# Mutational analysis of an antibody Fv modelled against a Tctex-type dynein light chain

The Fv covered a surface of the *Dictyostelium discoideum* Tctex-type dynein light chain made up of a helix rich in charged residues, a neighboring β-strand, and the loops leading into each. All structures were computer models, and effects on binding were predicted from those models rather than measured.

Target sequence: MSTEIDQPFVVEEILTIIKEAVEISLQNTVYQHKQVPQWTQSIIDHSLKKISELNNKSYKYIVNCLIFQKTGAGFHTASSCLWDSANDGSCSYRWENKSMHCIISVFGCKI

Starting Fv: VH: QVQLVQSGAEVKKPGASVKVSCKASGYTFTRYSIHWVRQAPGQGLEWMGYIITSRGTPKYNEKFKGKATMTSDTSASTAYMELSSLRSDDTAVYYCARISSTSLAFLYWGQGTTVTVSS VL: DIVMTQSPSTLSASVGDRVTITCKASQSVGRYLAWYQQKPGKAPKLLISDASNLQSGVPSRFSGSGSGTEFTLTISSLQPDDFATYFCQQDYSTPYTFGQGTKLEIK

The two are predicted to dock like this:
């Protein structure tokens, strides 16, 4: 029967989705430069598919995925949003294995 | 400035019930679940479950199904946990907790509510 | 349920010591492992998330490592404020489960 059309951005749901997405694509892998585009796309596609199943039709989502090799170099990323803090939300997940890091960020904006 | 403030200590007799509150402030209440964790005297920590505050939908650790009932009141930014049919082994400190925006680990904790069940 | 087992249960150490606490999971939890510090009468305090990510405001003498089934918390130079009980916790799958705790005491 009918599901809720307009649900708030719920951080646990999004974190659980992107955690699953990264594990499916990167579990038991070693950094391979030629594979990174396919891995990032798979993580993003899985994340967006699962987010769409939350049926939050009043939200637009942005998924950003970074994969980079562990080389000992420093890396920093940051974001800031000029938005409606009461309705809009974001979360970010950092994953790693022996050879690489992955950072997945999701932004949800209520339209 | 995220704060979780719990209701005060309770002393109850076996067979009674108790309702612990967790009032949230400093963030949008409906954006996060509220988790509940217990700690029996001198013991470790046990995760009891959470409530999705926007939906009022709980998820229980099977061990506590039938014992605990988790609810929320979005207009008051408050989560509740009711314990029924209290026994002496329900004596514990009960914490509410919330995750961060970057992990499923518990970054914010209430101060704890001591529930003592004695005859 | 995923059983988390800490060792040792009690650890005696002196200020300035390097201490290591081990946490073993009954099945792989990937890197979904948190460490908490708890002092008597206080709520747990998150030290480390996702096996190795140090929380803001936690001293750099704390570090975490490991993946899969075996994890460690290390305090490189023990300070008086570090005498407490430490818990590991998996957040890989529900029910989330904690280790039994390691009490770190003054020798």
């Amino acid at each position: 029967m009918s599901t809720e059309i307009d649900q708030p951005f719920v951080v646990e749901e999004i974190l659980t989705i992107i955690k699953e997405a990264v594990e499916i694509s990167l579990q038991n892998t070693v950094y391979q430069h030629k594979q990174v585009p396919q891995w990032t796309q798979s993580i993003i596609d899985h994340s967006l598919k699962k987010i769409s199943e939350l049926n939050n039709k009043s939200y637009k989502y942005i998924v950003n995925c970074l994969i980079f090799q562990k080389t000992g170099a420093g890396f920093h990323t940051a974001s800031s949003c000029l938005w409606d803090s009461a309705n809009d939300g974001s979360c970010s997940y950092r994953w790693e294995n022996k050879s690489m890091h992955c950072i997945i960020s999701v932004f949800g904006c209520k339209i | 400035q995220v704060q979780l403030v719990q209701s005060g200590a309770e002393v109850k007799k076996p067979g009674a019930s108790v309702k612990v509150s967790c009032k949230a402030s400093g963030y949008t209440f409906t954006r996060y679940s509220i988790h509940w964790v217990r700690q029996a005297p001198g013991q470790g920590l046990e995760w009891m479950g959470y409530i999705i505050t926007s939906r009022g939908t709980p998820k229980y650790n099977e061990k506590f199904k039938g014992k605990a009932t988790m609810t929320s009141d979005t207009s008051a930014s408050t989560a509740y946990m009711e314990l029924s049919s209290l026994r002496s082994d329900d004596t514990a400190v009960y914490y509410c907790a919330r995750i961060s925006s970057t992990s499923l680990a518990f970054l914010y904790w209430g101060q704890g509510t001591t529930v003592t069940v004695s005859s | 349920d995923i059983v988390m087992t800490q060792s040792p249960s009690t650890l005696s150490a002196s200020v300035g010591d390097r201490v290591t606490i081990t946490c073993k999971a009954s099945q792989s939890v990937g890197r979904y492992l948190a460490w908490y510090q708890q002092k008597p009468g206080k709520a747990p305090k998150l030290l480390i998330s996702d096996a190795s990510n140090l929380q803001s405001g936690v001293p750099s003498r704390f570090s975490g490592s490991g993946s899969g089934t075996e994890f460690t918390l290390t305090i490189s130079s023990l300070q008086p404020d570090d005498f407490a009980t430490y818990f590991c916790q998996q957040d890989y799958s529900t029910p989330y489960t904690f280790g039994q705790g390691t009490k770190l005491e003054i020798k």

Numbering is sequential along each chain. Binder residues are marked VH or VL, and unmarked residues belong to the target. Each mutant was compared with the parent sequence, the best design at that point.

## 1. VH S33A/I99T and VL R31N

The mutant VH S33A/I99T with VL R31N ranked about level with the starting sequence, which remained the parent. The smaller VH side chains, in CDR-H1 and CDR-H3, largely lost contact with target E12, although VH H35 now packed against it. In CDR-L1, VL N31 gave up arginine's salt bridge to E96 and hydrogen-bonded to Y93.

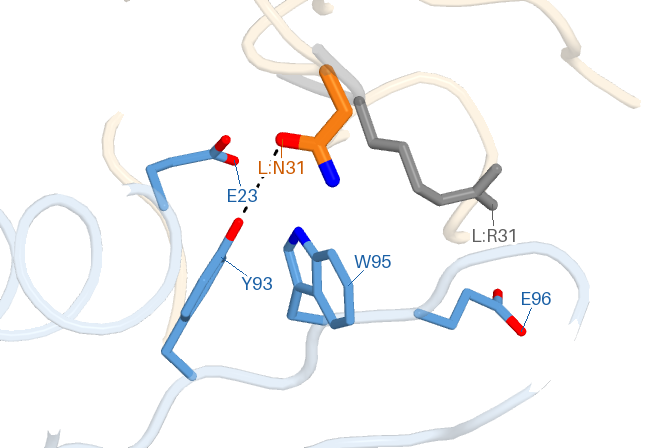
VL R31N near target E23, Y93, W95 and E96, with the old side chain in gray, the new one in orange and target residues in blue. These views use one predicted model apiece and draw its polar contacts as dashes; the text counts only contacts that most of the models share.

## 2. VH S33I and VL R31Q

VH S33I with VL R31Q left predicted affinity essentially unchanged and was not kept. VH I33 lost serine's backbone hydrogen bond to target E12 but lay against both V10 and E12. VL Q31 exchanged the E96 salt bridge for a hydrogen bond to Y93, while VL D50 gained a salt bridge with K19. These gains and losses may have balanced.

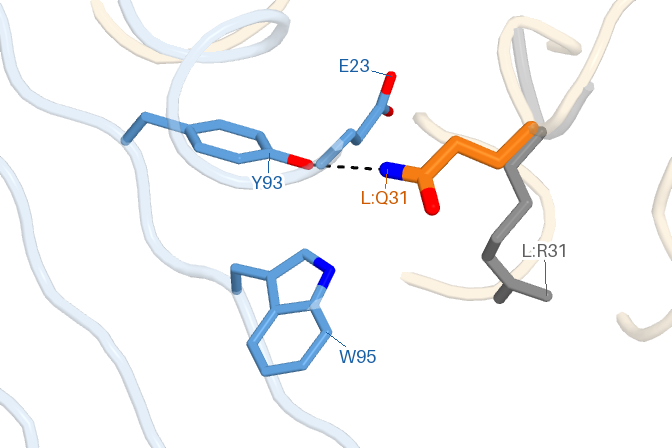
VL R31Q near target E23, Y93 and W95, with the old binder superimposed on the new pose.

## 3. VH R31V

VH R31V was predicted to impair binding and was discarded. The CDR-H1 arginine had rested against target F9, V11 and G89 and hydrogen-bonded to the loop backbone at S85, A86 and D88. Valine kept only the main-chain bond with V11, probably because its short, nonpolar side chain could neither reach the loop nor form a substitute hydrogen bond.

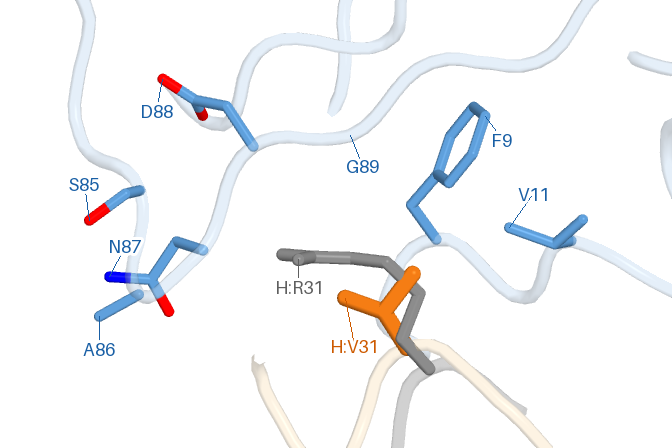
VH R31V beside target F9, V11 and residues S85 to G89.

## 4. VL N53Q

The calculation was indifferent to VL N53Q, and the parent sequence stayed. In CDR-L2, asparagine had only grazed target R94, whereas the longer glutamine hydrogen-bonded to it. Such a bond may gain little over those that both groups otherwise make with water.

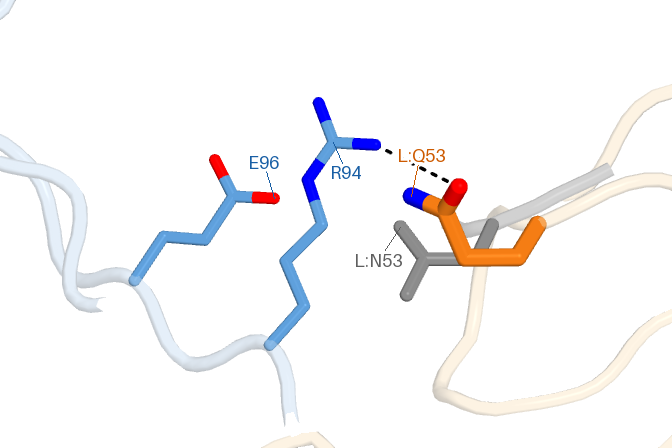
VL N53Q beside target R94 and E96.

## 5. VH S101N

VH S101N ranked slightly higher and became the parent sequence. This CDR-H3 residue kept its main-chain hydrogen bond with S92 in the target strand, and the larger asparagine also packed against C91. Added contact beside an intact backbone pairing plausibly explained the small gain.

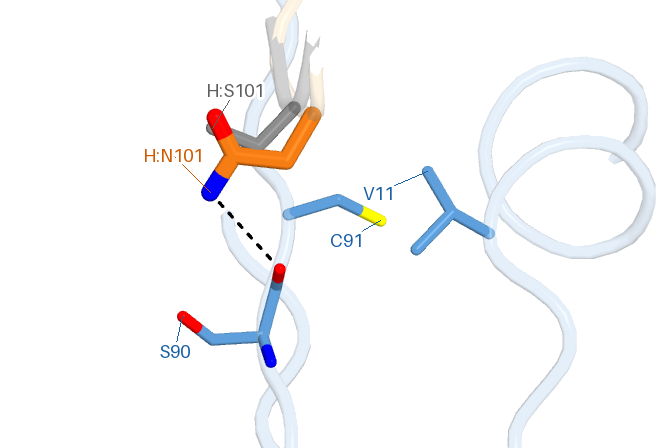
VH S101N with target V11, S90 and C91.

## 6. VH I99T/L104I and VL Y32F

For VH I99T/L104I with VL Y32F, predicted affinity was lower, and the mutant was dropped. Both CDR-H3 positions lost their packing against target E12, although VH I104 still met L15 and K19. VL F32 stayed against K19 but, lacking the tyrosine hydroxyl, no longer bonded to E23. A new salt bridge from VL D91 to K19 apparently did not compensate, and the decline could not be assigned to one mutation.

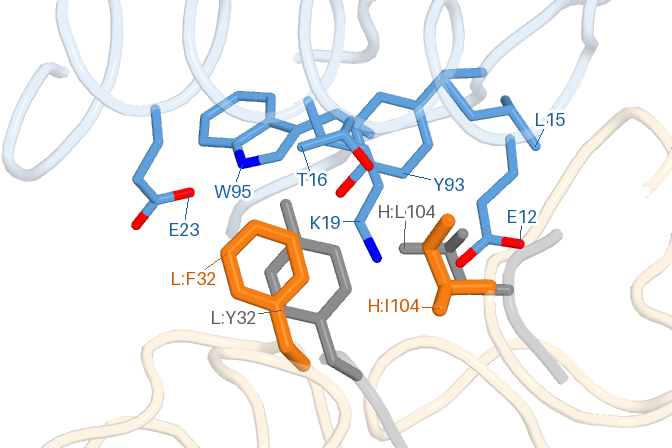
VH L104I and VL Y32F with target residues including E12, L15, K19 and E23.

## 7. VH S33I and VL R31Q/Y32E

VH S33I with VL R31Q/Y32E was predicted to improve binding, and all three mutations were carried forward. VH I33 replaced hydrogen bonding to target E12 with packing, and VL Q31 left E96 to bond with Y93 and lie against W95. VL E32 lost tyrosine's bond to E23 but formed a salt bridge with K19 and a hydrogen bond to Y93, while bringing its negative charge close to that of E23.

The other two mutations had been neutral in mutant 2, which suggested that VL Y32E mattered, although that earlier comparison lacked VH S101N.

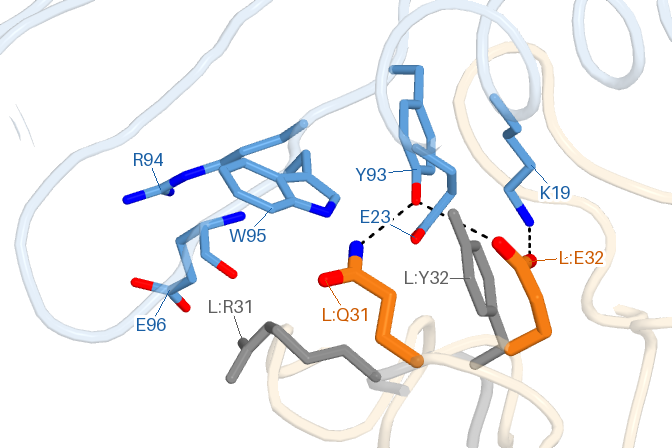
VL R31Q/Y32E with target K19, E23 and residues Y93 to E96.

## 8. VH R31Y/T102K and VL Y96N

The combination of VH R31Y/T102K and VL Y96N was disfavored by the calculation and set aside. VH Y31 lost arginine's bonds to target S85 and A86, but bonded to Y59 and the backbone of N87 and D88. VH K102 remained at the margin of the interface, and VL N96 in CDR-L3 lost a faint contact with E12. Elsewhere, VH L104 disengaged from K19, and VL Q31 from Y93 and W95, so the cost may have been spread across the interface.

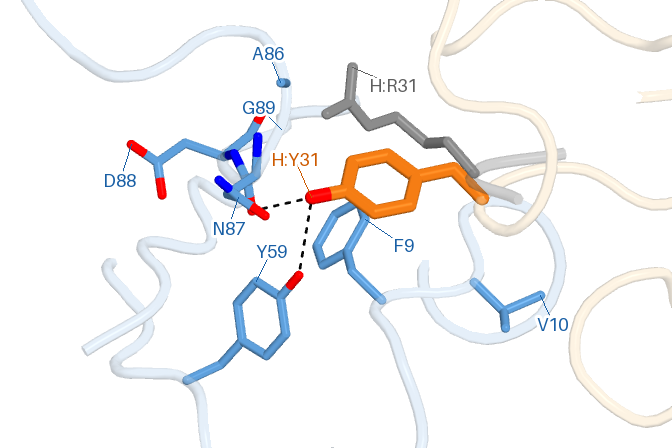
VH R31Y among target residues including F9, Y59, N87 and D88.

## 9. VH R31Y/S103L

VH R31Y/S103L ranked far lower, leaving the parent sequence in place. In the parent, VH R31 had bridged the target loops and VH S103 had only brushed L15. The mutant could not be placed reliably on the target, so its contacts offered no explanation.

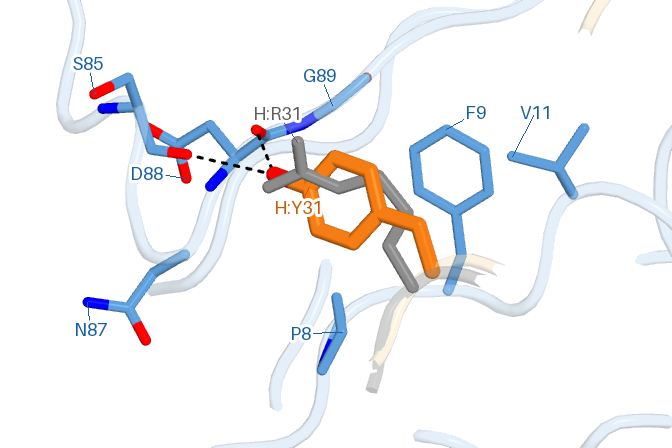
VH R31Y near target residues including F9, V11, S85 and D88.

## 10. VH R31N

VH R31N made no appreciable difference to predicted affinity and was not adopted. Asparagine gave up arginine's contacts with the target loop from S85 to G89, but kept the main-chain bond with V11 and added a hydrogen bond to the F9 backbone. Valine had made no such bond in mutant 3, which may explain why the short polar residue was better tolerated.

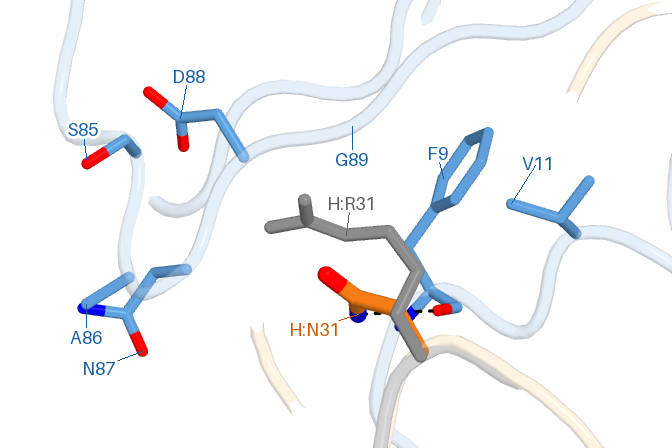
VH R31N beside target F9, V11 and residues S85 to G89.

## 11. VH R31N and VL E32S/N53R

Combining VH R31N with VL E32S/N53R gave about the same rank, and the parent sequence was retained. VH N31 again bonded to target F9 and V11. VL S32 replaced the K19 salt bridge with a hydrogen bond, lost the bond to Y93 and removed the negative charge beside E23. VL R53 packed against R94 and bonded to its backbone, a closer contact than asparagine had made, but one that brought two positive residues together.

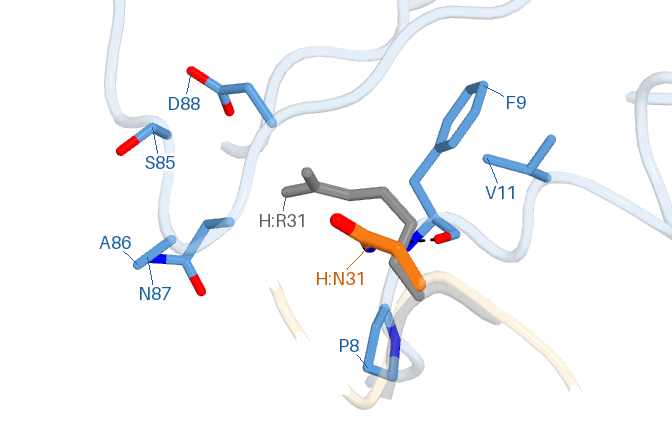
VH R31N with target P8, F9, V11 and residues S85 to D88.

## 12. VH I99R and VL Q31V/D50Q

VH I99R with VL Q31V/D50Q was predicted to impair binding severely and was rejected. VL Q50 traded the salt bridge with target K19 for a bond to the R94 backbone, and VL V31 lost glutamine's contacts with Y93 and W95. VH R99 gained a salt bridge with E12, but nearby VH N101 lost contact with S90 and C91, suggesting that the bulky arginine disturbed CDR-H3. The individual effects were not separated.

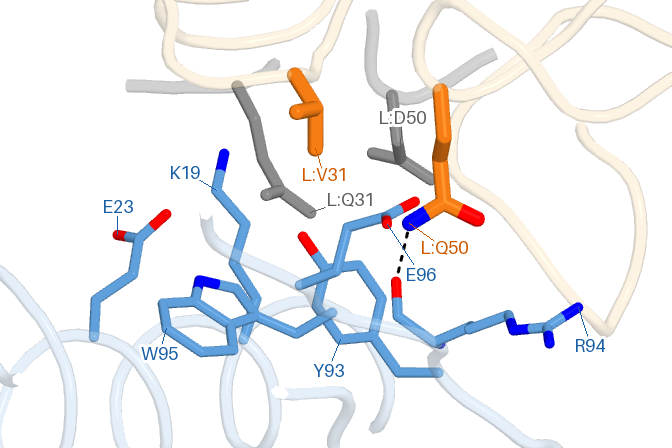
VL Q31V/D50Q with target K19, E23 and residues Y93 to E96.

## 13. VH R31N and VL E32S

VH R31N with VL E32S was favored by the calculation and became the parent sequence. VH N31 exchanged arginine's loop contacts for the bond to the target F9 backbone. VL S32 held K19 through a hydrogen bond in place of a salt bridge.

Because VH R31N alone had been neutral, VL E32S appeared to supply the gain in this background, perhaps by relieving repulsion from E23. Mutant 11 differed only by VL N53R, which therefore seemed to cancel the benefit.

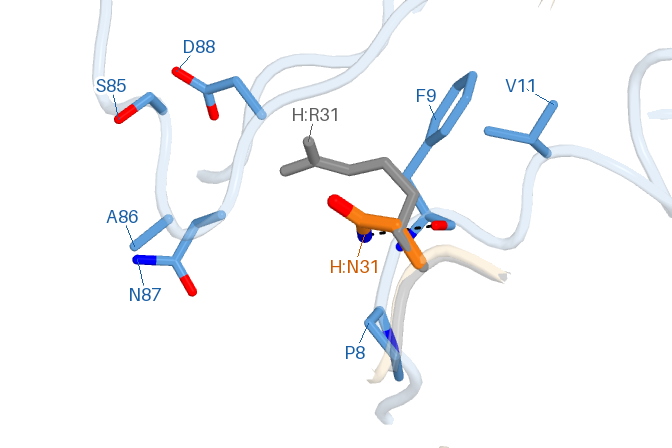
VH R31N near target P8, F9, V11 and residues S85 to D88.

## 14. VL G30S

With VL G30S, predicted affinity stayed about the same, and the mutation was not kept. The CDR-L1 glycine had made no consistent target contact, whereas serine hydrogen-bonded to E23. As in mutant 4, an extra polar contact brought no evident advantage.

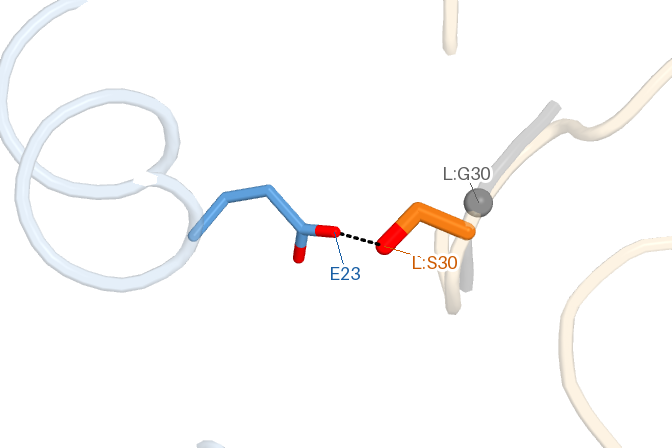
VL G30S beside target E23.

## 15. VH P58T/N101T and VL S32E

For VH P58T/N101T with VL S32E, predicted affinity was much lower, so the parent sequence stood. Neither residue at VH 58 in CDR-H2 engaged the target, though an effect on loop shape was possible. VH T101 kept the main-chain bond with S92 but lost S90 and C91. VL E32 regained its salt bridge with K19 along with its proximity to E23, while VL D91 lost its own bridge to K19. Any of the three mutations could have contributed.

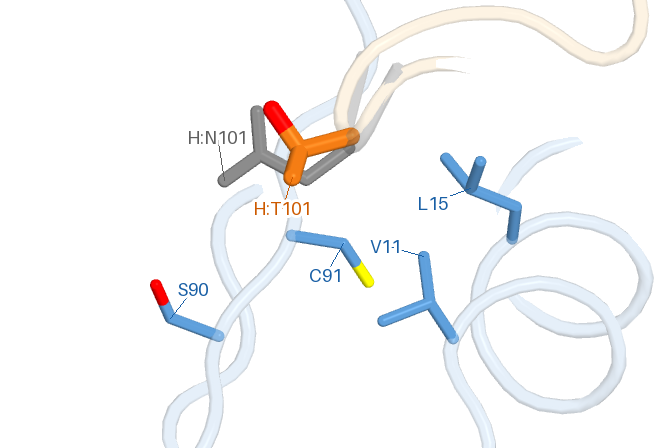
VH N101T with target V11, L15, S90 and C91.

## 16. VH N31R and VL Q31N

VH N31R with VL Q31N was neither favored nor disfavored, and was not carried forward. VH R31 recovered its contacts with the target loop from S85 to G89, and VL N31 bonded to Y93 instead of the E96 backbone. The result agreed with mutant 10, in which arginine and asparagine at VH 31 had ranked alike.

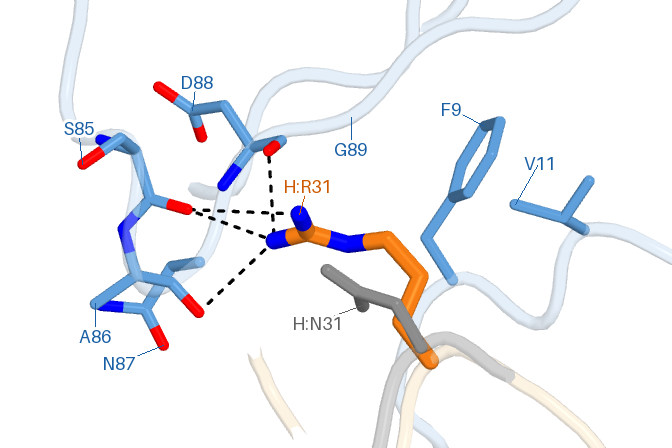
VH N31R beside target F9, V11 and residues S85 to G89.

## 17. VL Q31S

VL Q31S ranked on a par with the parent sequence and did not replace it. Serine hydrogen-bonded to target E23 rather than the E96 backbone, and VH L104 lost its packing against K19. VL 31 appeared able to use several polar partners to similar effect.

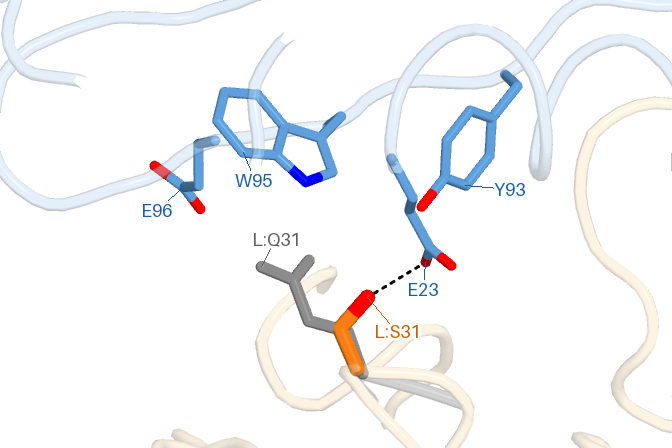
VL Q31S with target E23, Y93, W95 and E96.

## Final design and target preferences

Mutant 13 was the best design overall and ranked far higher than the starting Fv, with a confidently modelled interface. Relative to the start, it carried VH R31N/S33I/S101N and VL R31Q/Y32S.

Final Fv: VH: QVQLVQSGAEVKKPGASVKVSCKASGYTFTNYIIHWVRQAPGQGLEWMGYIITSRGTPKYNEKFKGKATMTSDTSASTAYMELSSLRSDDTAVYYCARISNTSLAFLYWGQGTTVTVSS VL: DIVMTQSPSTLSASVGDRVTITCKASQSVGQSLAWYQQKPGKAPKLLISDASNLQSGVPSRFSGSGSGTEFTLTISSLQPDDFATYFCQQDYSTPYTFGQGTKLEIK

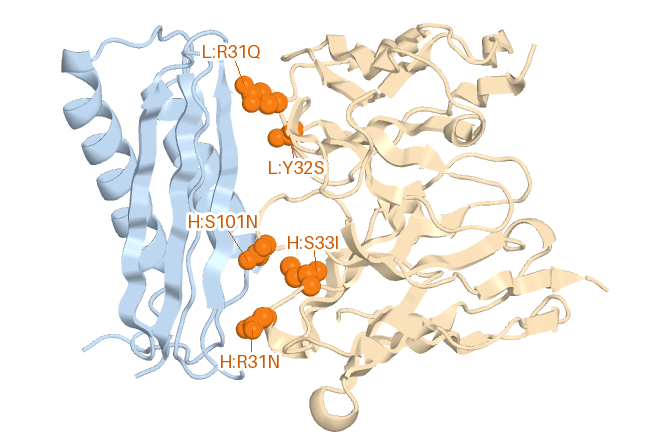
The final complex, with the target in pale blue, the binder in pale orange and side chains that differ from the start as orange spheres.

Along the target helix, the predictions favored a design with aliphatic side chains at VH I33, I99 and L104 packed around E12, and VH H35 supplying a hydrogen bond. VH L104 also covered L15 and K19, while VH R55 paired with E13. K19 was best accommodated by the acidic VL D50 and VL D91 together with a small, neutral hydrogen-bonding residue at VL 32, where an acid lay close to E23.

On the strand, asparagine was preferred at VH 101, where it paired with the S92 backbone and packed against C91. VH 31 bonded to the V11 main chain and did best with arginine or asparagine, whose side chains reached nearby target backbone. VL 31 tolerated several polar residues.

The predictions argued against valine at VH 31 and arginine at VL 53, next to R94. Tyrosine at VH 31, arginine at VH 99, threonine at VH 101 and loss of VL D50 were also suspect, although they were tested only alongside other mutations. Extra hydrogen bonds from VL 30 or VL 53 did not by themselves raise predicted affinity.